# Mutating a nanobody against the flavodoxin WrbA

The target was the multimeric flavodoxin WrbA from Oscillospiraceae.

Target sequence: MAKRMLALLGSPRRSGMVSRMLDVAVQRAEKAGWEVVRFDLYELALLPCTGCMACRGGACCPLPDRLPPLRRELLRCDLCVLAAPVYFANVPGPVKTMFDRLAGSVMEDTSTFPRPLLKKEQRYLLLTACTTPSPFSWLCGQSRGALRAMKEFFGTAGMRKLGSVVFAGSRGKSALPDGVRRKILARMDRLLGGVRQGG

Starting nanobody, numbered sequentially along the chain: QVQLVESGGGLVQAGGSLRLSCGASGTISRIYSMGWYRQASGKQRELVASINSYGDTDYADSVKGRFTISRDNAKNTVYLQMNSLKPEDTAVYYCKAYRWGGAIQEKYWGQGTQVTVSS

The predicted pose of the binder on its target:
């Protein structure tokens, strides 16, 4: 009966600012009594998609790695939070690999449009950081690219966006700024404030 | 594998204080966060306080201002200082830890310690 949050760390640095952003969301969900499962996508080391199409029709990908537990948690979560840094106006390689490997689990190909396999009641929250301060607009454009890639996956899956938070100027910081923390909490409260009373 | 051992529970009068300790042993590297949960008779287990490896803390609203969580990384021990105790704080208190054992974060529970607050 407890609501479930899938927390995805898409950073090579478990102690970095992206991980700390994810922690804010996790702690808030735990305070609301949610069950949280956390994955480190770099450590998971999913094999690249081979394009074999064996996953058509919703079957789990046959590659012999640790995709199945991730797939199971994604299919049954009430909220997925993906935290990843910006690499070259995109997501890091392990995040993109996850998207590719889950294609048959989140959508069904048709002759016109992909049919989503997840539900609009499943929400997603995107957390990202870029190292350069926000006045450098070309780096902010790079975070838009990363967010676009993430939104494409979750949107095609049929999940409904809860929000996104960008931490610009993350390099060299020793703590997560209060403003960033408050933005994450505000997004979480849109969902958790409506689900649990008195929290 | 991580083993968590709680101590410091007992019987105390309302308004009194107790300090709970939870020591971690075993493969204690990569412990990320630790915390305290409690379960009163006939109720669901609830979060009391948590602390991560960076020192960030969170508290249940019912204990804010009365309880303080702290962590001694050298001893791999988490503490819960419980002040101004009320009868409604009576419960079994459980230590919980999260550890990165691999790609999926693992959860560990202690066996629990009874706290009883008499009116």
């Amino acid at each position: 009966m407890a609501k479930r949050m899938l927390a995805l760390l898409g950073s090579p640095r478990r102690s970095g600012m992206v991980s700390r952003m994810l922690d804010v969301a996790v702690q808030r969900a735990e305070k609301a009594g949610w069950e949280v499962v956390r994955f480190d996508l770099y450590e998971l080391a999913l094999l690249p998609c081979t394009g074999c199409m064996a996953c058509r029709g919703g079957a789990c990908c046959p590659l012999p790695d640790r995709l199945p537990p991730l797939r199971r948690e994604l299919l049954r979560c009430d909220l997925c939070v993906l935290a990843a840094p910006v690499y070259f106006a995109n997501v890091p390689g392990p995040v993109k690999t996850m998207f590719d490997r889950l294609a048959g689990s989140v959508m069904e190909d048709t002759s016109t449009f992909p049919r989503p396999l997840l539900k609009k009641e499943q929400r997603y929250l995107l957390l990202t950081a870029c190292t350069t301060p926000s006045p450098f607009s070309w780096l902010c454009g790079q975070s838009r690219g990363a967010l676009r890639a993430m939104k494409e996956f979750f949107g095609t899956a049929g999940m409904r966006k809860l929000g996104s938070v960008v931490f610009a100027g993350s390099r060299g910081k020793s703590a997560l700024p209060d403003g960033v923390r408050r933005k994450i909490l505000a997004r979480m409260d849109r969902l958790l404030g409506g689900v649990r009373q008195g929290g | 594998q991580v083993q968590l051992v709680e101590s410091g529970g007992g019987l105390v009068q309302a308004g009194g204080s107790l300090r709970l300790s939870c020591g971690a042993s075993g493969t204690i590297s990569r412990i990320y966060s630790m915390g305290w949960y409690r379960q009163a008779s006939g109720k669901q287990r609830e979060l009391v306080a948590s602390i991560n490896s960076y020192g960030d803390t969170d508290y249940a609203d019912s204990v804010k201002g009365r309880f303080t969580i702290s962590r001694d990384n050298a001893k791999n021990t988490v503490y819960l200082q419980m002040n101004s105790l009320k009868p409604e704080d009576t419960a079994v208190y459980y230590c919980k830890a999260y550890r990165w054992g691999g790609a999926i974060q693992e959860k560990y529970w202690g066996q629990g310690t009874q706290v009883t607050v008499s009116s």

Every structure and binding outcome described here was predicted by computation, and none was measured.

1. The first mutant changed Y to D at position 54 in CDR2, and W to Q at position 100 and A to V at position 103 in CDR3. It was strongly disfavored by the calculation relative to the starting nanobody, which remained the baseline. Originally, Y54 had rested against target S15 and R20, W100 against target R14, R38, F39 and D40, and A103 against target E43 and L44. The mutant could not be placed reliably on WrbA, and no single mutation could be blamed.

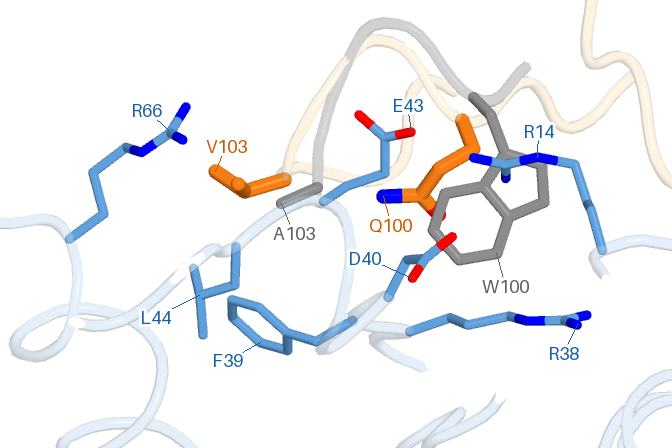
A to V at position 103 and W to Q at position 100 near target R14, R38, D40 and E43, with old side chains gray, new ones orange and target residues blue. The close-ups each come from a single predicted structure, whose polar contacts are dashed; some don't hold up in repeat predictions, and the text doesn't count them.

2. Changing Q to T at position 105 in CDR3 gave a poorer predicted binder. Both residues lay against target R38 and formed a main-chain hydrogen bond with it, so the local contacts did not explain the result. Elsewhere, binder Y32 lost its hydrogen bond and packing with target D23, which may have been the cost.

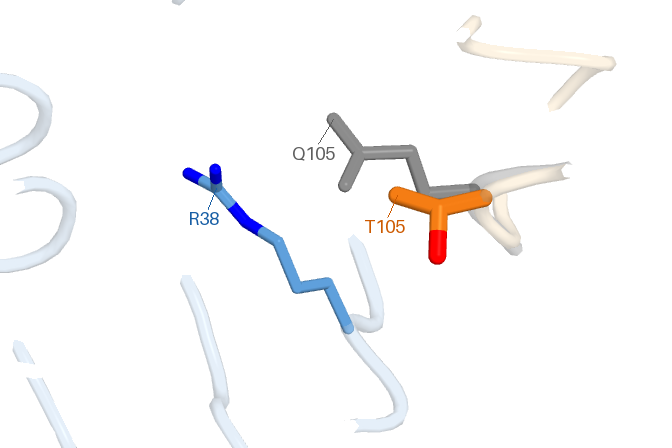
Q to T at position 105, beside target R38.

3. With W to I at position 100, the mutant came out far behind in the prediction. The tryptophan had spanned target R14, R38, F39 and D40, whereas isoleucine yielded no dependable binding geometry. A broad, flat ring suits arginine and aromatic neighbors, and a short branched chain probably could not cover that surface.

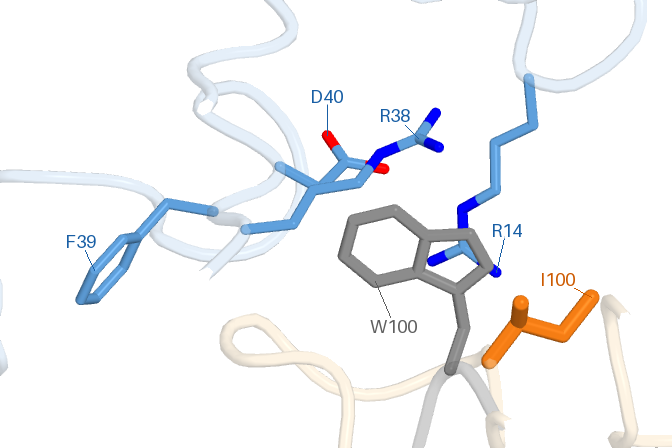
W to I at position 100, among target R14, R38, F39 and D40.

4. The predicted effect of W to Y at position 100 was strongly negative. Again the nanobody's placement was uncertain. Tyrosine is also aromatic, so the patch around target R38 and F39 apparently needed the size or shape of tryptophan's fused rings.

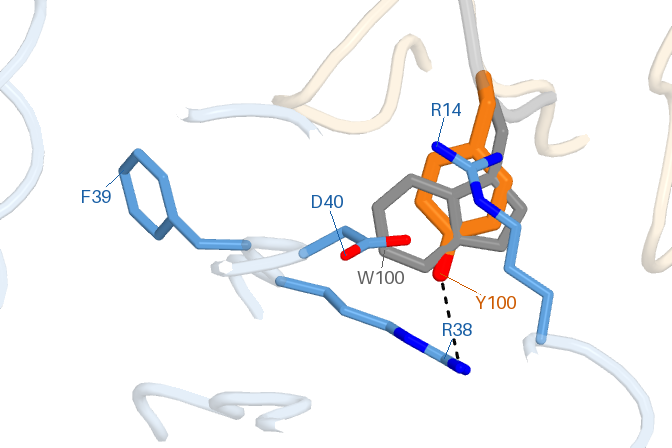
W to Y at position 100, among target R14, R38, F39 and D40.

5. This mutant combined Y to L at position 54, Y to E at position 98 and G to N at position 102. It was a much poorer predicted binder. In the baseline's CDR3, Y98 had hydrogen-bonded to target E30, and the G102 backbone to target R14. Glutamate at 98 might have repelled target E30, but with several mutations and no trustworthy complex, that remained a guess.

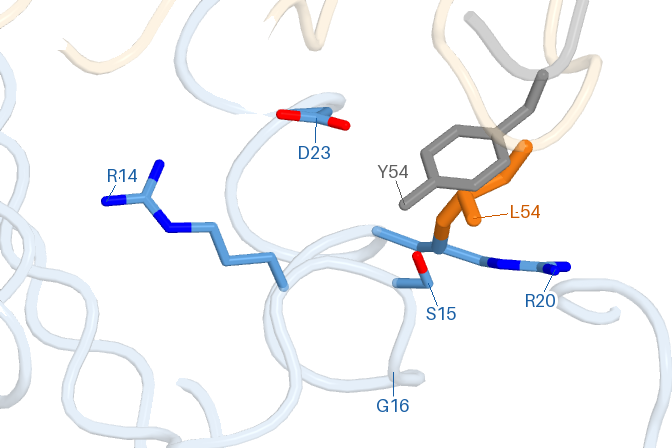
Y to L at position 54, near target S15, R20 and D23.

6. Y to L at position 32, N to I at position 52 and I to T at position 104 were together heavily disfavored by the calculation. Y32 in CDR1 had hydrogen-bonded to target D23, N52 in CDR2 had only grazed target D23 and Q27, and I104 in CDR3 had nestled against target F39 and P69. No reliable complex emerged. Putting nonpolar groups by polar partners, and a hydroxyl by nonpolar ones, could each have contributed.

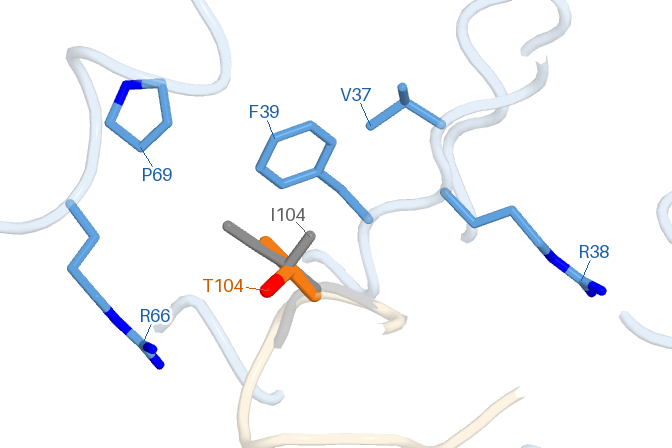
I to T at position 104, near target V37, F39 and P69.

7. Y to F at position 98 had a large negative predicted effect. The ring still lay against target E30, but without the hydroxyl its hydrogen bond was gone. Because nothing else was mutated, this suggested that a polar partner for that carboxylate mattered, and that packing alone was insufficient.

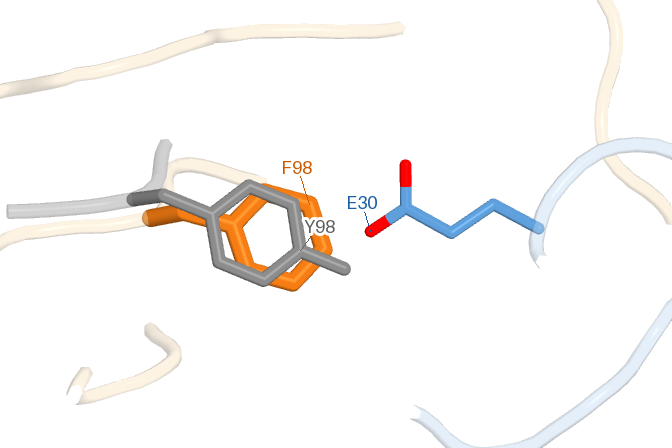
Y to F at position 98, beside target E30.

8. The mutant with A to R at position 103 fell far behind in the prediction. Alanine had fitted against target E43 and L44 while its main chain paired with that of target D40. Arginine gave no convincing complex despite those acidic neighbors, perhaps because its bulk prevented the close approach that backbone pairing requires.

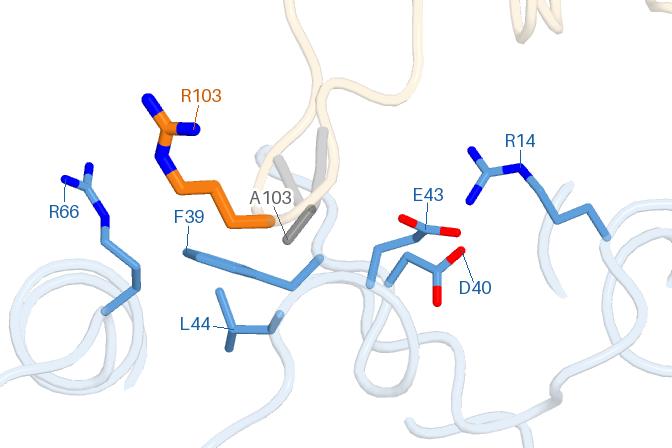
A to R at position 103, near target D40, E43, L44 and R66.

9. Next came D to Y at position 58, Y to L at position 98 and G to S at position 102, a combination the calculation strongly disfavored. It removed the charge with which D58 in CDR2 had formed a salt bridge to target K31, and the hydroxyl Y98 had offered target E30. Serine may also have restricted the loop near target R14. The mutant's position was unresolved, and these possible costs could not be separated.

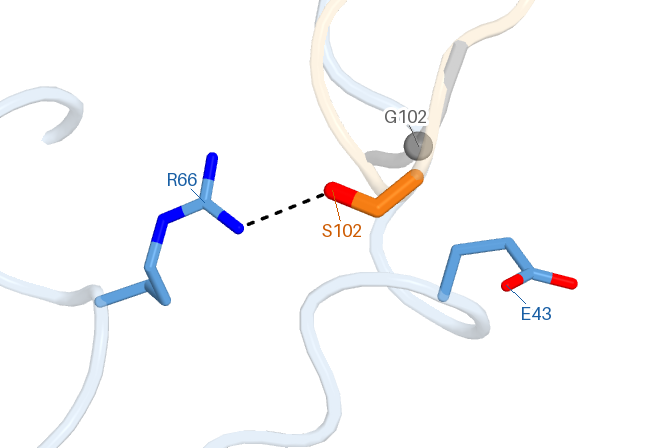
G to S at position 102, with target E43 and R66.

10. Y to F at position 54 came out far ahead in the prediction and became the new baseline. The hydrogen bond to the target S15 backbone disappeared, but the ring now touched target S19 as well as S15 and R20. Nearby, binder Y32 gained a hydrogen bond to target S19, binder N52 one to target D23, and binder D56 a salt bridge to target R20. Dropping the hydroxyl plausibly let the ring and surrounding loops settle better. The same substitution had been costly at position 98, so a hydrogen bond's worth appeared to depend on its setting.

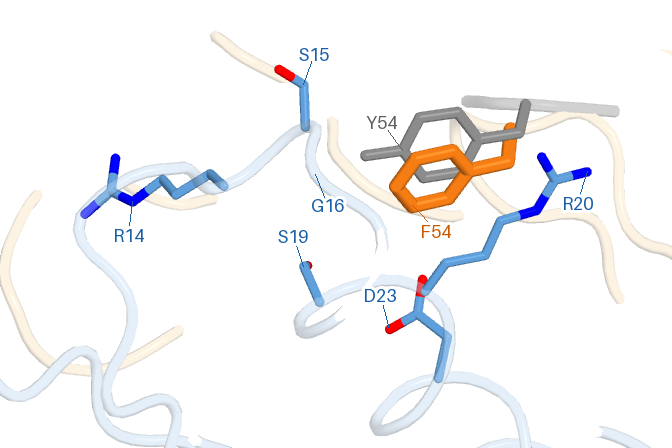
Y to F at position 54, near target S15, S19, R20 and D23.

11. On the F54 baseline, Y to R at position 98, R to I at position 99 and Q to T at position 105 had a negative predicted effect. R98 formed a salt bridge with target E30, position 99 made no lasting contact either way, and T105 kept the backbone pairing with target R38. Binder Y32 traded its hydrogen bond to target S19 for one to R38, and binder K107 lost its bond to the target V36 backbone. T105 had been unfavorable alone, so R98 was not necessarily at fault.

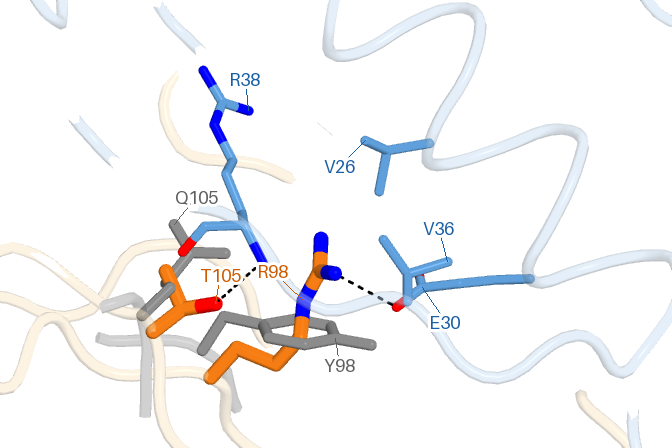
Y to R at position 98 and Q to T at position 105, near target E30, V36 and R38.

12. S to T at position 50 in CDR2 came out about level in the prediction and was not kept. Serine had hydrogen-bonded to target Q27, whereas threonine simply leaned against it, and binder Q105 lost a side-chain hydrogen bond to target R38. The added packing may have roughly offset those losses.

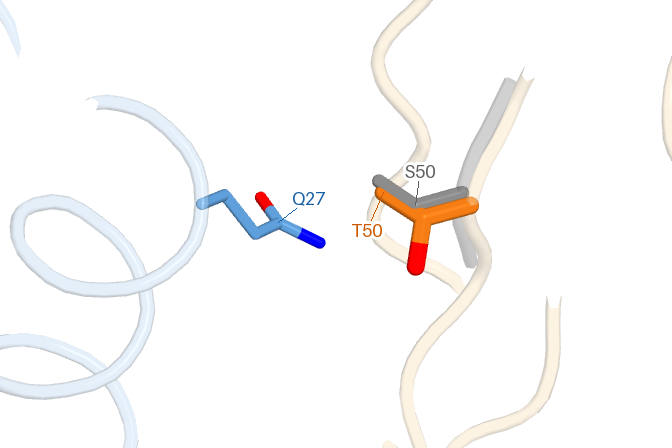
S to T at position 50, beside target Q27.

13. Combining T to P at position 57, Y to R at position 98 and K to D at position 107 produced a far poorer predicted binder. Position 57 in CDR2 only brushed target Q27 before and after, and R98 paired with target E30. In CDR3, D107 gave up the lysine's salt bridge to target E35 and its hydrogen bond to the target V36 backbone. Binder Y32 also let go of target S19 and D23, although binder R30 and Q105 found new partners. Reversing a charge beside an acid was a likely cost, but it was not tested alone.

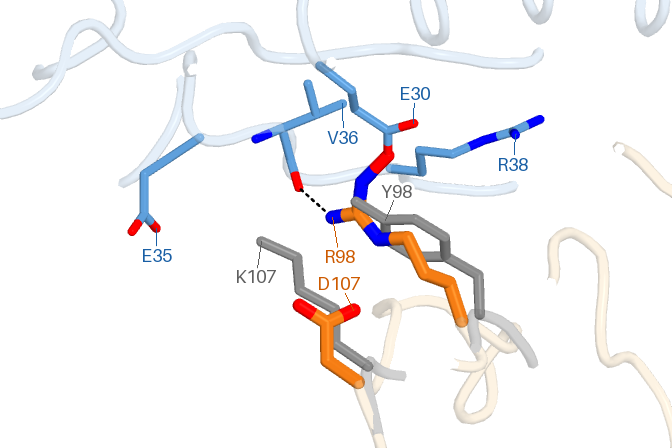
Y to R at position 98 and K to D at position 107, near target E30, E35 and V36.

14. R to E at position 30, Y to D at position 32 and T to P at position 57 were together favored by the calculation, and all joined F54 in the baseline. In CDR1, R30 had sat near the similarly charged target R14, and glutamate turned that encounter into a salt bridge. D32 surrendered the tyrosine's hydrogen bonds to target S19 and D23 and lay near the latter's negative charge, but formed a salt bridge with target R38. P57 stayed peripheral, while binder D58 gained packing against target Q27. Complementing the target's arginines probably helped, though no mutation could be credited individually.

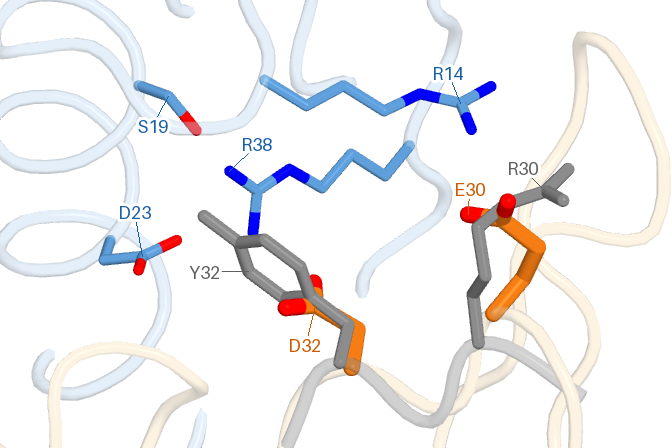
R to E at position 30 and Y to D at position 32, near target R14, S19, D23 and R38.

15. Against this updated baseline, F to L at position 54 landed far behind in the prediction. Leucine kept contact with target R20 but no longer reached S15 or S19. Binder D56 lost its links to target R20 and Q27, and binder N52 its packing against target D23. Hydrophobicity alone seemed inadequate: the phenyl ring's shape probably helped seat the rest of CDR2.

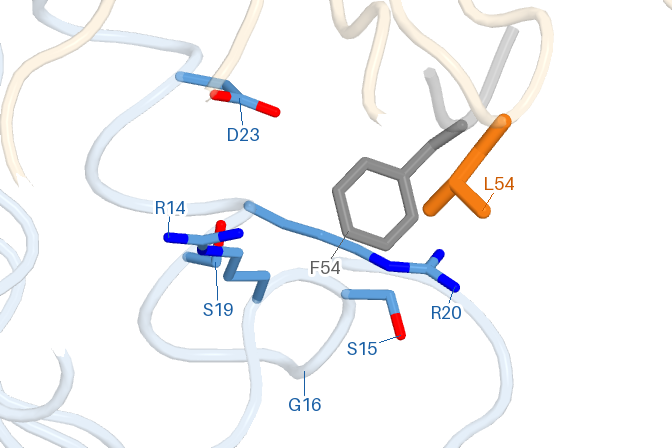
F to L at position 54, near target S15, S19 and R20.

16. For N to D at position 52, Y to L at position 98 and G to N at position 102, the predicted effect was sharply negative. D52 replaced a hydrogen bond to target D23 with an encounter between like charges, and L98 scarcely reached target E30, which binder K96 now engaged. N102 preserved the backbone bond to target R14. The contacts therefore pointed toward positions 52 and 98, without clearing 102.

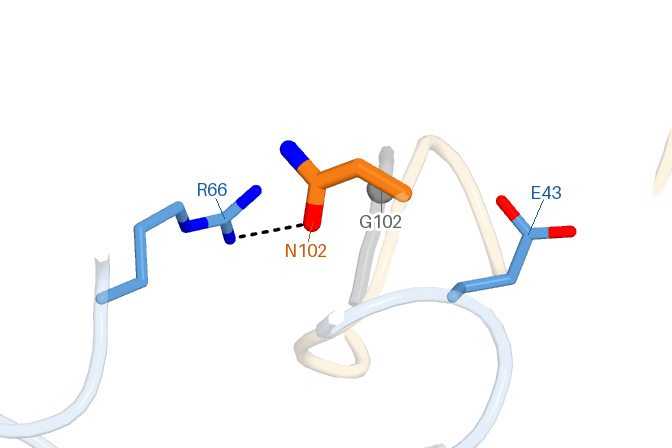
G to N at position 102, with target E43 and R66.

17. D to Y at position 58, this time alone, was strongly disfavored by the calculation. Tyrosine spread across target Q27, R28 and K31, but the salt bridge to K31 vanished, as did the hydrogen bond between that lysine and the backbone of binder Y59. Wider packing apparently could not replace a matched charge.

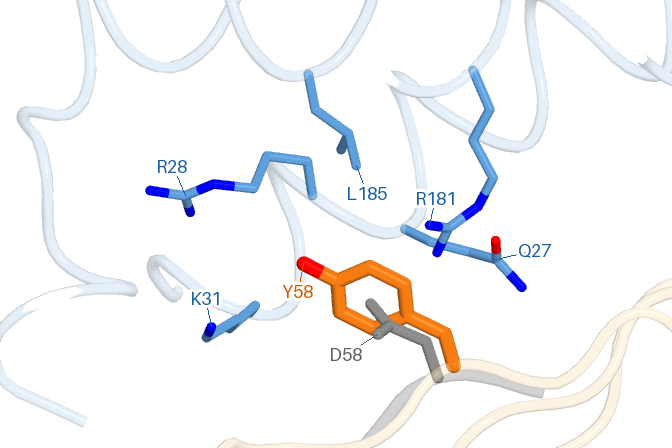
D to Y at position 58, near target Q27, R28 and K31.

18. A mutant with D to S at position 32, S to N at position 50 and N to S at position 52 was a poorer predicted binder. N50 hydrogen-bonded to target E30 as well as Q27, and binder D56 gained a salt bridge to target R181. However, S32 lost the salt bridge to target R38, and S52 the hydrogen bond to target D23. The losses at the serines presumably outweighed the gains.

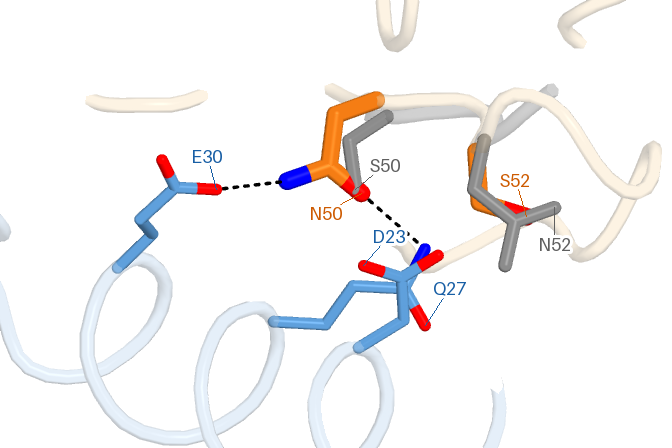
S to N at position 50 and N to S at position 52, near target D23, Q27 and E30.

The best design overall was mutant 14, a far better predicted binder than the start, with a confidently modelled interface. It carried R to E at position 30, Y to D at position 32, Y to F at position 54 and T to P at position 57.

Final sequence: QVQLVESGGGLVQAGGSLRLSCGASGTISEIDSMGWYRQASGKQRELVASINSFGDPDYADSVKGRFTISRDNAKNTVYLQMNSLKPEDTAVYYCKAYRWGGAIQEKYWGQGTQVTVSS

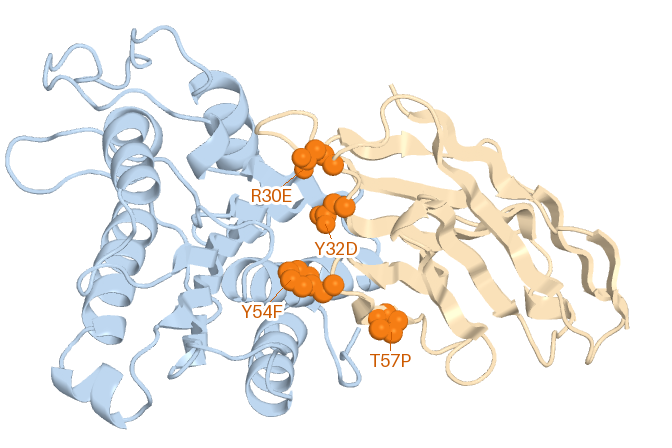
The whole final complex, with the target pale blue, the binder pale orange and the side chains that differ from the start as orange spheres.

The predictions favored keeping CDR3 as it began. Its core was tryptophan at 100 across target R14, R38, F39 and D40, with the backbone at 103 and 105 paired to target D40 and R38. Alanine was preferred to arginine at 103, and glutamine to threonine at 105. Position 98 appeared to need a polar partner for target E30, which tyrosine supplied. Glycine at 102, nonpolar isoleucine at 104 and lysine at 107, facing target E35, were also retained, though they were only mutated in combinations.

In CDR2, the calculations favored a plain phenyl ring at 54 against target S15, S19 and R20, and an acid at 58 for target K31. Less direct evidence supported asparagine at 52 for target D23, and acids at CDR1 positions 30 and 32 facing target R14 and R38. The predictions argued against shrinking W100, putting leucine at 54, leaving 98 nonpolar, crowding 103, or trading the salt bridge at 58 for extra packing.